# Mutating a minibinder against an Aquisalimonas Spx/MgsR protein

The target is an Spx/MgsR family RNA polymerase-binding regulatory protein from Aquisalimonas, or possibly one domain of it.

Target sequence: MVMLYGIRNCDTCRKALKWLESAGIEAGFHDFRRDGVPEARVQHWLQTLGAEQVISRRSPTWRKLGDADRARVDTAPVALVQEWPNLIRRPVLEDGGDVVVGFREAEYAERFGGGAA

The starting minibinder has 63 residues: ELTYEEMAREYPREVSPARLRRILRAFLSSSKEGRMWFFLGDNIWVVVRRDPRGRPRFRFVRD

The site spans the target's strand residues Met3, Tyr5 and Gly28 to His30, a helical face running from Arg14 to Glu21, and nearby residues including Met1, Arg8, Glu26, Arg34 and Asp35.

All structures here are computer models, and all outcomes are predictions drawn from them, not measurements. Each round mutates the best binder so far, called the parent.

## Round 1: Trp45Tyr

Problem: True or false: Trp45Tyr would outperform the parent in binding the target.

Solution: False, it is predicted to underperform. On the binder's second strand, Trp45 rests against the target's Arg8, Leu17 and Phe29. Tyrosine keeps only Arg8, probably because its smaller ring cannot span the hydrophobic patch.

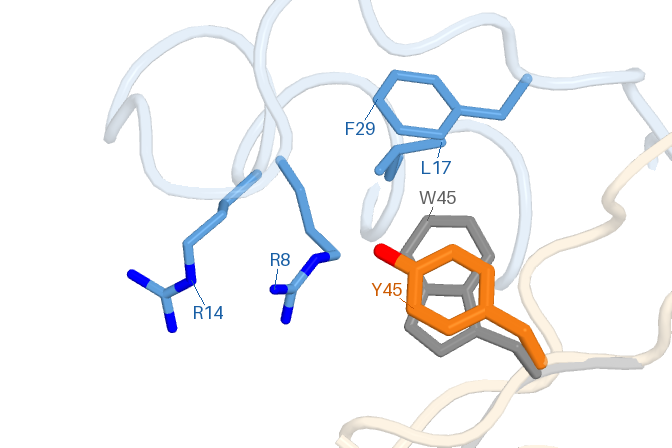
Trp45Tyr near target Arg8, Leu17 and Phe29, with the old side chain gray, the new one orange and target residues blue. Each close-up shows one of several predicted models, with close polar atoms joined by dashes; the discussion ignores those that don't recur across predictions.

## Round 2: Lys32Met

Problem: Does Lys32Met leave binding intact?

Solution: Yes, predicted binding is essentially untouched. The binder's loop residue Lys32 sits near the target's like-charged Arg41. Methionine removes that charge but finds no lasting contact, while binder Arg19 gains packing against target Glu21. The parent stays.

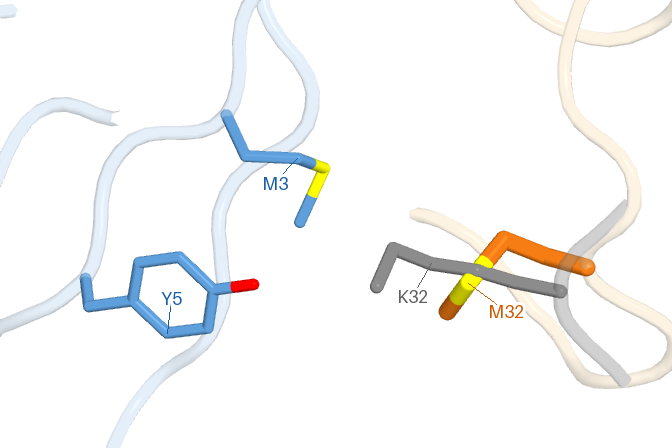
Lys32Met with target Met3 and Tyr5.

## Round 3: Arg35Leu/Phe38Leu

Problem: How would Arg35Leu/Phe38Leu change the binder's engagement with the target?

Solution: It sharply weakens predicted engagement, leaving no reliable pose. In the parent, loop residue Arg35 pairs with target Asp35 despite the nearby target Arg34, and first-strand Phe38 covers target Glu26, Ala27 and Gly28. Losing either the charge or the broad ring could be responsible.

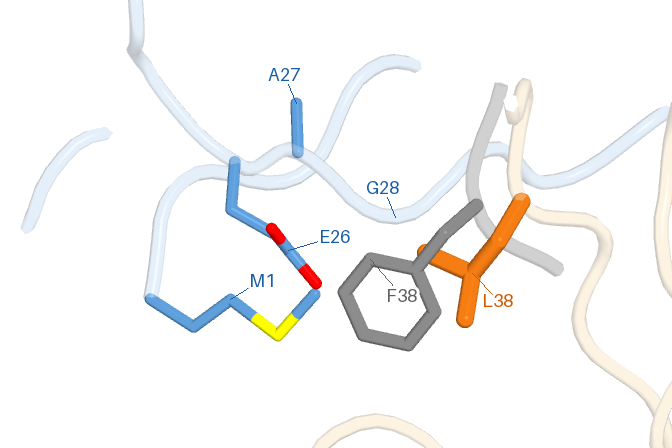
Phe38Leu with target Met1, Glu26, Ala27 and Gly28.

## Round 4: Arg19Tyr

Problem: True or false: Arg19Tyr would bind the target better than the parent.

Solution: False, it is expected to bind less well. From the binder's second helix, Arg19 forms salt bridges with target Glu21 and Glu26, which neutral tyrosine cannot do. The binder adopts a different pose, with Tyr19 touching target Arg33 and hydrogen-bonding to its backbone.

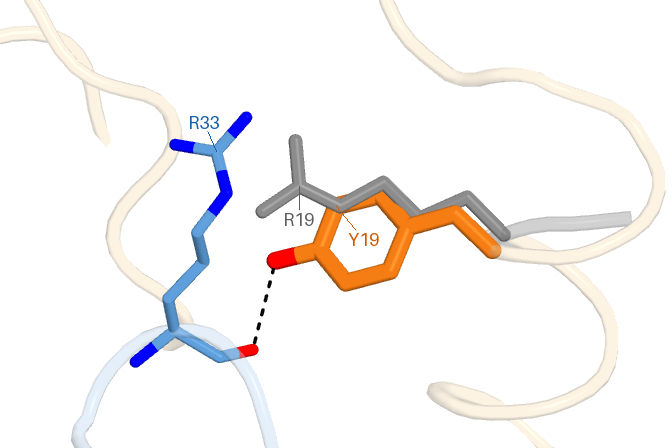
Arg19Tyr with target Arg33, the old binder overlaid on the new pose.

## Round 5: Arg19Gln/Phe39Ser

Problem: Does binding survive Arg19Gln/Phe39Ser?

Solution: No, predicted binding is badly impaired, and no dependable pose emerges. Glutamine lacks the charge for Arg19's salt bridges. Serine removes the first-strand ring that lies against target Leu17, Lys18 and Glu21. The two effects cannot be separated here.

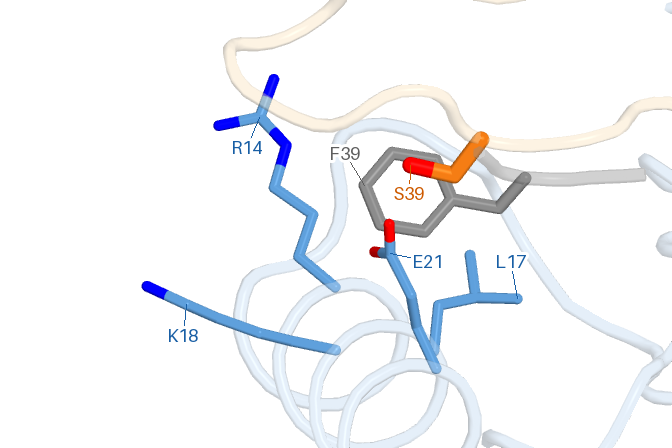
Phe39Ser with target Arg14, Leu17, Lys18 and Glu21.

## Round 6: Val61Glu

Problem: How would Val61Glu change engagement with the target?

Solution: It strengthens predicted engagement. Val61, on the binder's third strand, has no persistent target contact. Glutamate forms salt bridges with target Arg8 and Arg34, a charge match that likely explains the gain. Binder Lys32 also picks up packing and a hydrogen bond with target His30. This variant becomes the parent.

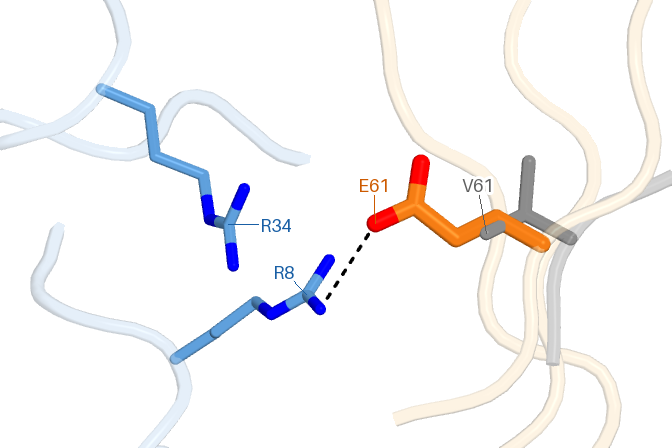
Val61Glu with target Arg8 and Arg34.

## Round 7: Phe39Pro/Asp63Leu

Problem: True or false: Phe39Pro/Asp63Leu would outperform the new parent.

Solution: False, it is predicted to fall far behind, with no trustworthy pose. Proline removes Phe39's ring from the target helix and suits strands poorly. Leucine cannot make the salt bridges from the binder's terminal Asp63 to target Arg8 and Arg14. Either could be costly.

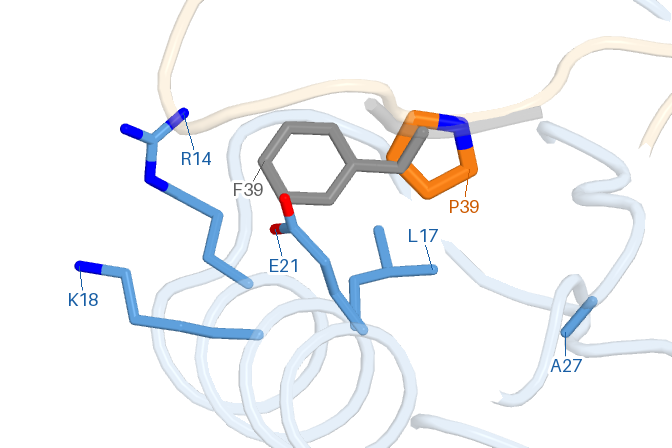
Phe39Pro with target Arg14, Leu17, Lys18 and Glu21.

## Round 8: Arg19Ala/Phe39Val

Problem: Does Arg19Ala/Phe39Val leave binding intact?

Solution: No, modelled binding suffers heavily, and the pose becomes uncertain. Valine suits a strand but has less reach toward target Leu17 and Lys18 than phenylalanine. Alanine also gives up Arg19's salt bridges, so valine's own effect is unknown.

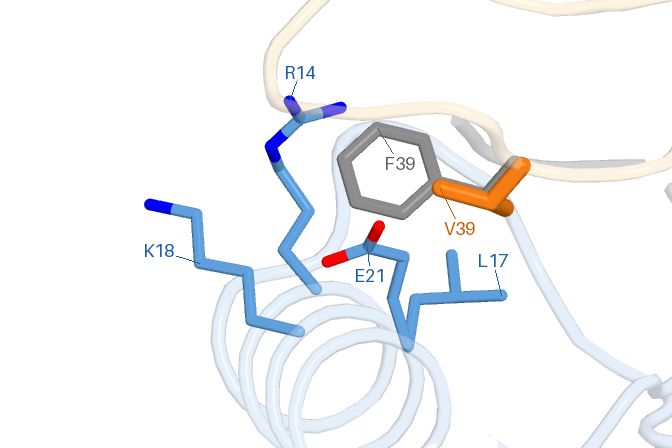
Phe39Val overlaid on the parent's pose, with target Arg14, Leu17, Lys18 and Glu21.

## Round 9: Ile23Pro

Problem: What would Ile23Pro do to engagement?

Solution: It greatly weakens predicted engagement, with no convincing placement on the target. The binder's Ile23 leans on target Glu26 from the second helix. Proline lacks a backbone hydrogen-bond donor and may distort that helix, which also carries Arg19 and Arg22.

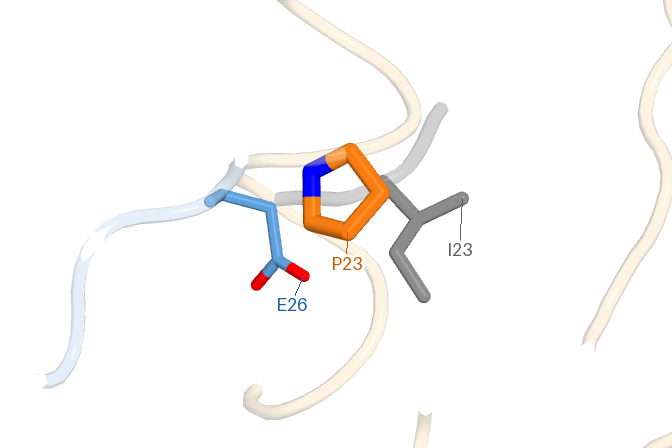
Ile23Pro overlaid on the parent's pose, with target Glu26.

## Round 10: Trp37Tyr/Phe38Lys

Problem: True or false: Trp37Tyr/Phe38Lys would beat the parent.

Solution: False, it is expected to do far worse, and its pose is unresolved. In the parent's first strand, Trp37 contacts target Arg8, Phe29 and Arg34, hydrogen-bonds to Asp35, and pairs backbone to backbone with Phe29. Phe38 covers target Met1 and Glu26 to Gly28. Charged lysine may fit that surface poorly, though tyrosine could share the blame.

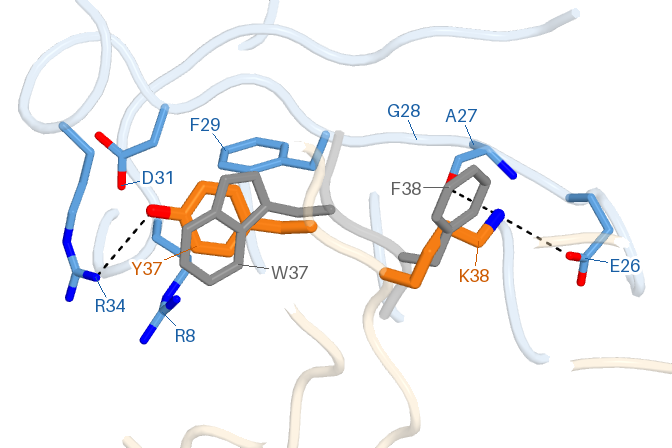
Trp37Tyr/Phe38Lys with target Arg8, Glu26 to Phe29, and Arg34.

## Round 11: Arg22Thr/Ile23Leu

Problem: Does binding hold up with Arg22Thr/Ile23Leu?

Solution: No, predicted binding drops steeply. Both helix positions engage target Glu26, Arg22 through a salt bridge and Ile23 through packing. Their replacements only graze it. Binder Arg19 also loses its bridge to target Glu21, and Phe38 loses target Met1 and Glu26, suggesting that this whole edge loosens.

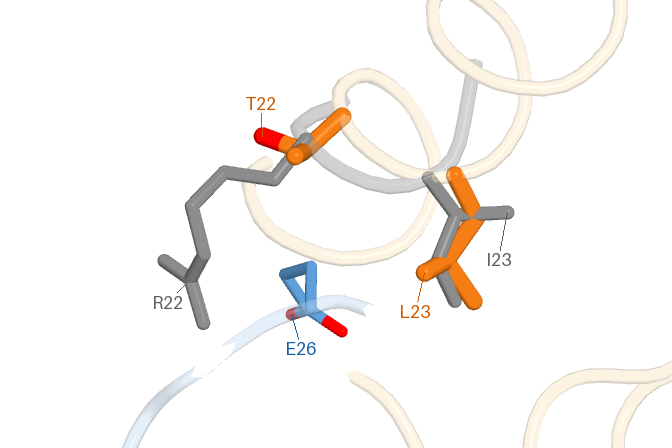
Arg22Thr/Ile23Leu with target Glu26.

## Round 12: Arg19Met

Problem: How would Arg19Met change engagement?

Solution: It severely weakens predicted engagement, and no pose is credible. Methionine is long and flexible like arginine, but uncharged. Length alone appears insufficient beside target Glu21 and Glu26.

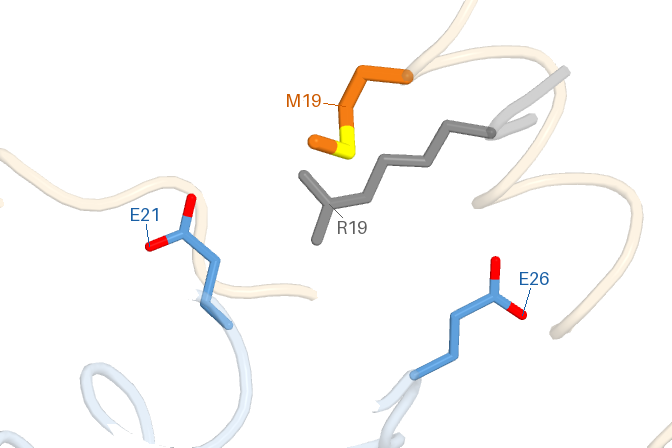
Arg19Met with target Glu21 and Glu26.

## Round 13: Arg19Asn

Problem: True or false: Arg19Asn would outperform the parent.

Solution: False, it is predicted to underperform by a wide margin, without a reliable pose. Asparagine can donate hydrogen bonds but is short and neutral. Together with tyrosine and methionine, it suggests that the target's two glutamates favor a positive charge here.

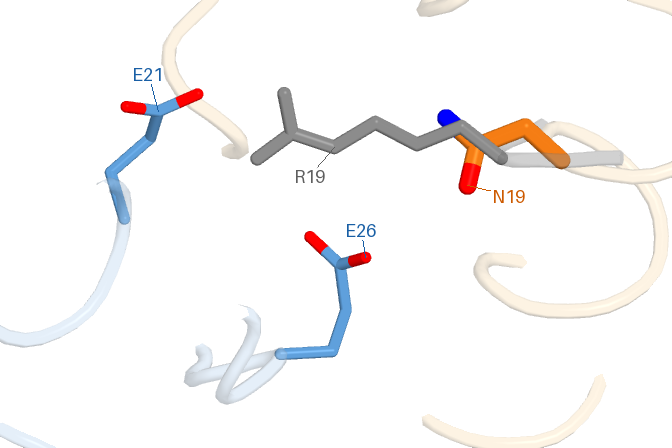
Arg19Asn overlaid on the parent's pose, with target Glu21 and Glu26.

## Round 14: Ile23Val/Phe38Met

Problem: Does Ile23Val/Phe38Met preserve binding?

Solution: No, computed binding is much poorer. The shorter valine loses Ile23's steady contact with target Glu26. Methionine keeps Phe38's contacts with target Glu26 and Ala27 but misses Met1 and Gly28. Both mutations thin the packing, so staying hydrophobic seems not to be enough for this pair.

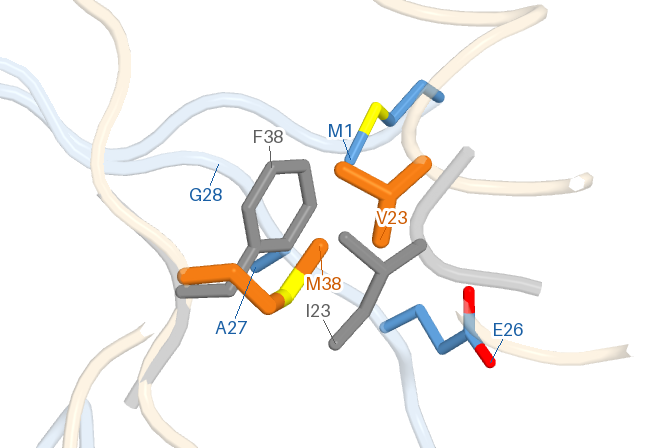
Ile23Val/Phe38Met with target Met1, Glu26, Ala27 and Gly28.

## Round 15: Gly41Tyr

Problem: How would Gly41Tyr affect engagement?

Solution: It weakens predicted engagement. At this first-strand position, glycine and tyrosine alike hardly reach target Glu21. Elsewhere, binder Ser30 and Asp42 gain contacts with target Met1 and Arg14, respectively. But binder Arg19 loses its bridge to target Glu21, and Lys32 loses target Met3 and its hydrogen bond to His30. The cost may therefore be indirect.

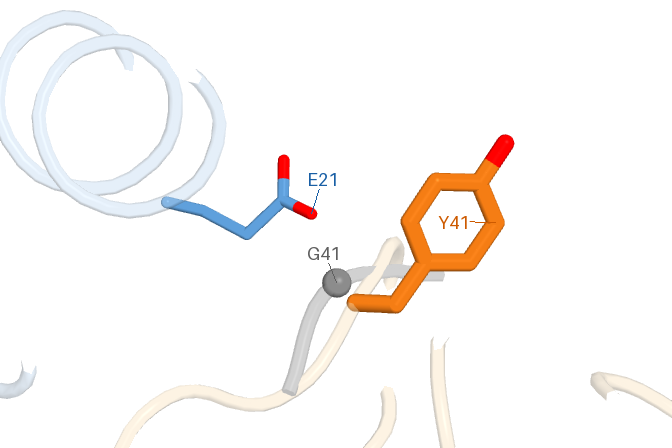
Gly41Tyr with target Glu21.

## Round 16: Lys32His

Problem: True or false: Lys32His would outperform the parent.

Solution: True, it is predicted to bind better. Histidine keeps Lys32's packing with target Met3 and His30 and the hydrogen bond to His30, then adds both kinds of contact with Tyr5. Binder Met36 loses target Met1 and Gly28. A polar ring can pack and hydrogen-bond at once, which may explain why it helps where methionine, in the earlier parent, did not. Lys32His is carried forward.

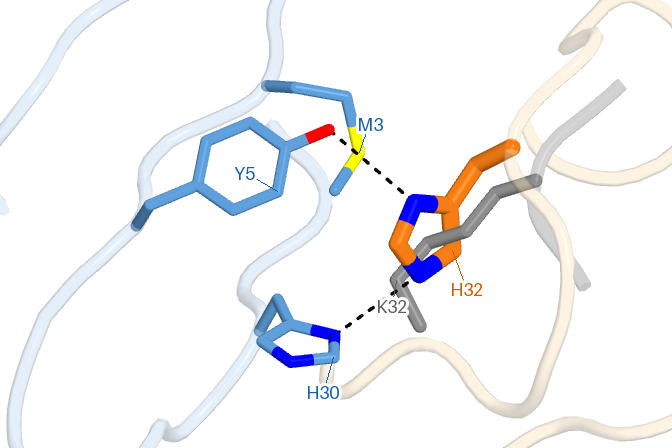
Lys32His with target Met3, Tyr5 and His30.

## Round 17: Met36Thr/Trp37Leu

Problem: Does Met36Thr/Trp37Leu leave binding intact?

Solution: Yes, and it improves predicted binding. On the binder's first strand, threonine trades Met36's contact with target Met3 for Gly28. Leucine keeps Trp37's packing with target Arg8 and Phe29 and the backbone bond to Phe29, but gives up Arg34 and Asp35. Binder Ser30 now touches target Met1, and binder Arg35 meets target Arg34 despite their like charges. These contacts do not clearly explain the gain, and neither mutation can take sole credit. Both are kept.

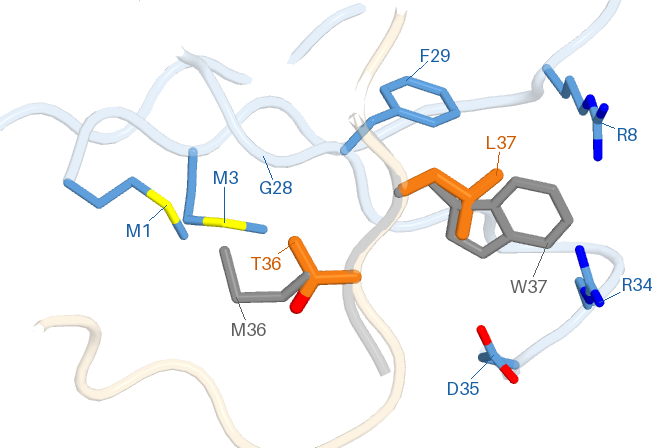
Met36Thr/Trp37Leu with target Met3, Arg8, Gly28, Phe29, Arg34 and Asp35.

## What this target wants

The best design carries Lys32His/Met36Thr/Trp37Leu/Val61Glu. It is predicted to bind far better than the starting design, with a confidently modelled interface.

Final sequence: ELTYEEMAREYPREVSPARLRRILRAFLSSSHEGRTLFFLGDNIWVVVRRDPRGRPRFRFERD

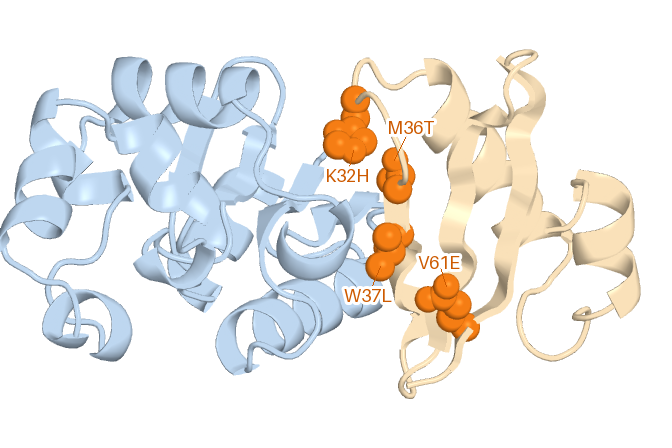
The final complex, with the target pale blue, the binder pale orange and the mutated side chains as orange spheres.

The predictions favor matching charges on both sides of the site. Binder Arg19 and Arg22 face the target's acidic Glu21 and Glu26, with the clearest evidence for Arg19. Binder Glu61 and Asp63 meet the target's basic Arg8, Arg14 and Arg34.

Between them, the models favor a strand paired with target Phe29, where the smaller Thr36 and Leu37 work together. Position 45 prefers tryptophan's broad ring to tyrosine, and position 32 suits histidine. Ile23, Phe38 and Phe39 look worth keeping for their packing, although the phenylalanines were only changed alongside other residues.

The predictions argue against neutral residues at binder position 19, proline at 23, tyrosine at 41, and combinations that thin the contacts around target Glu26 to Gly28.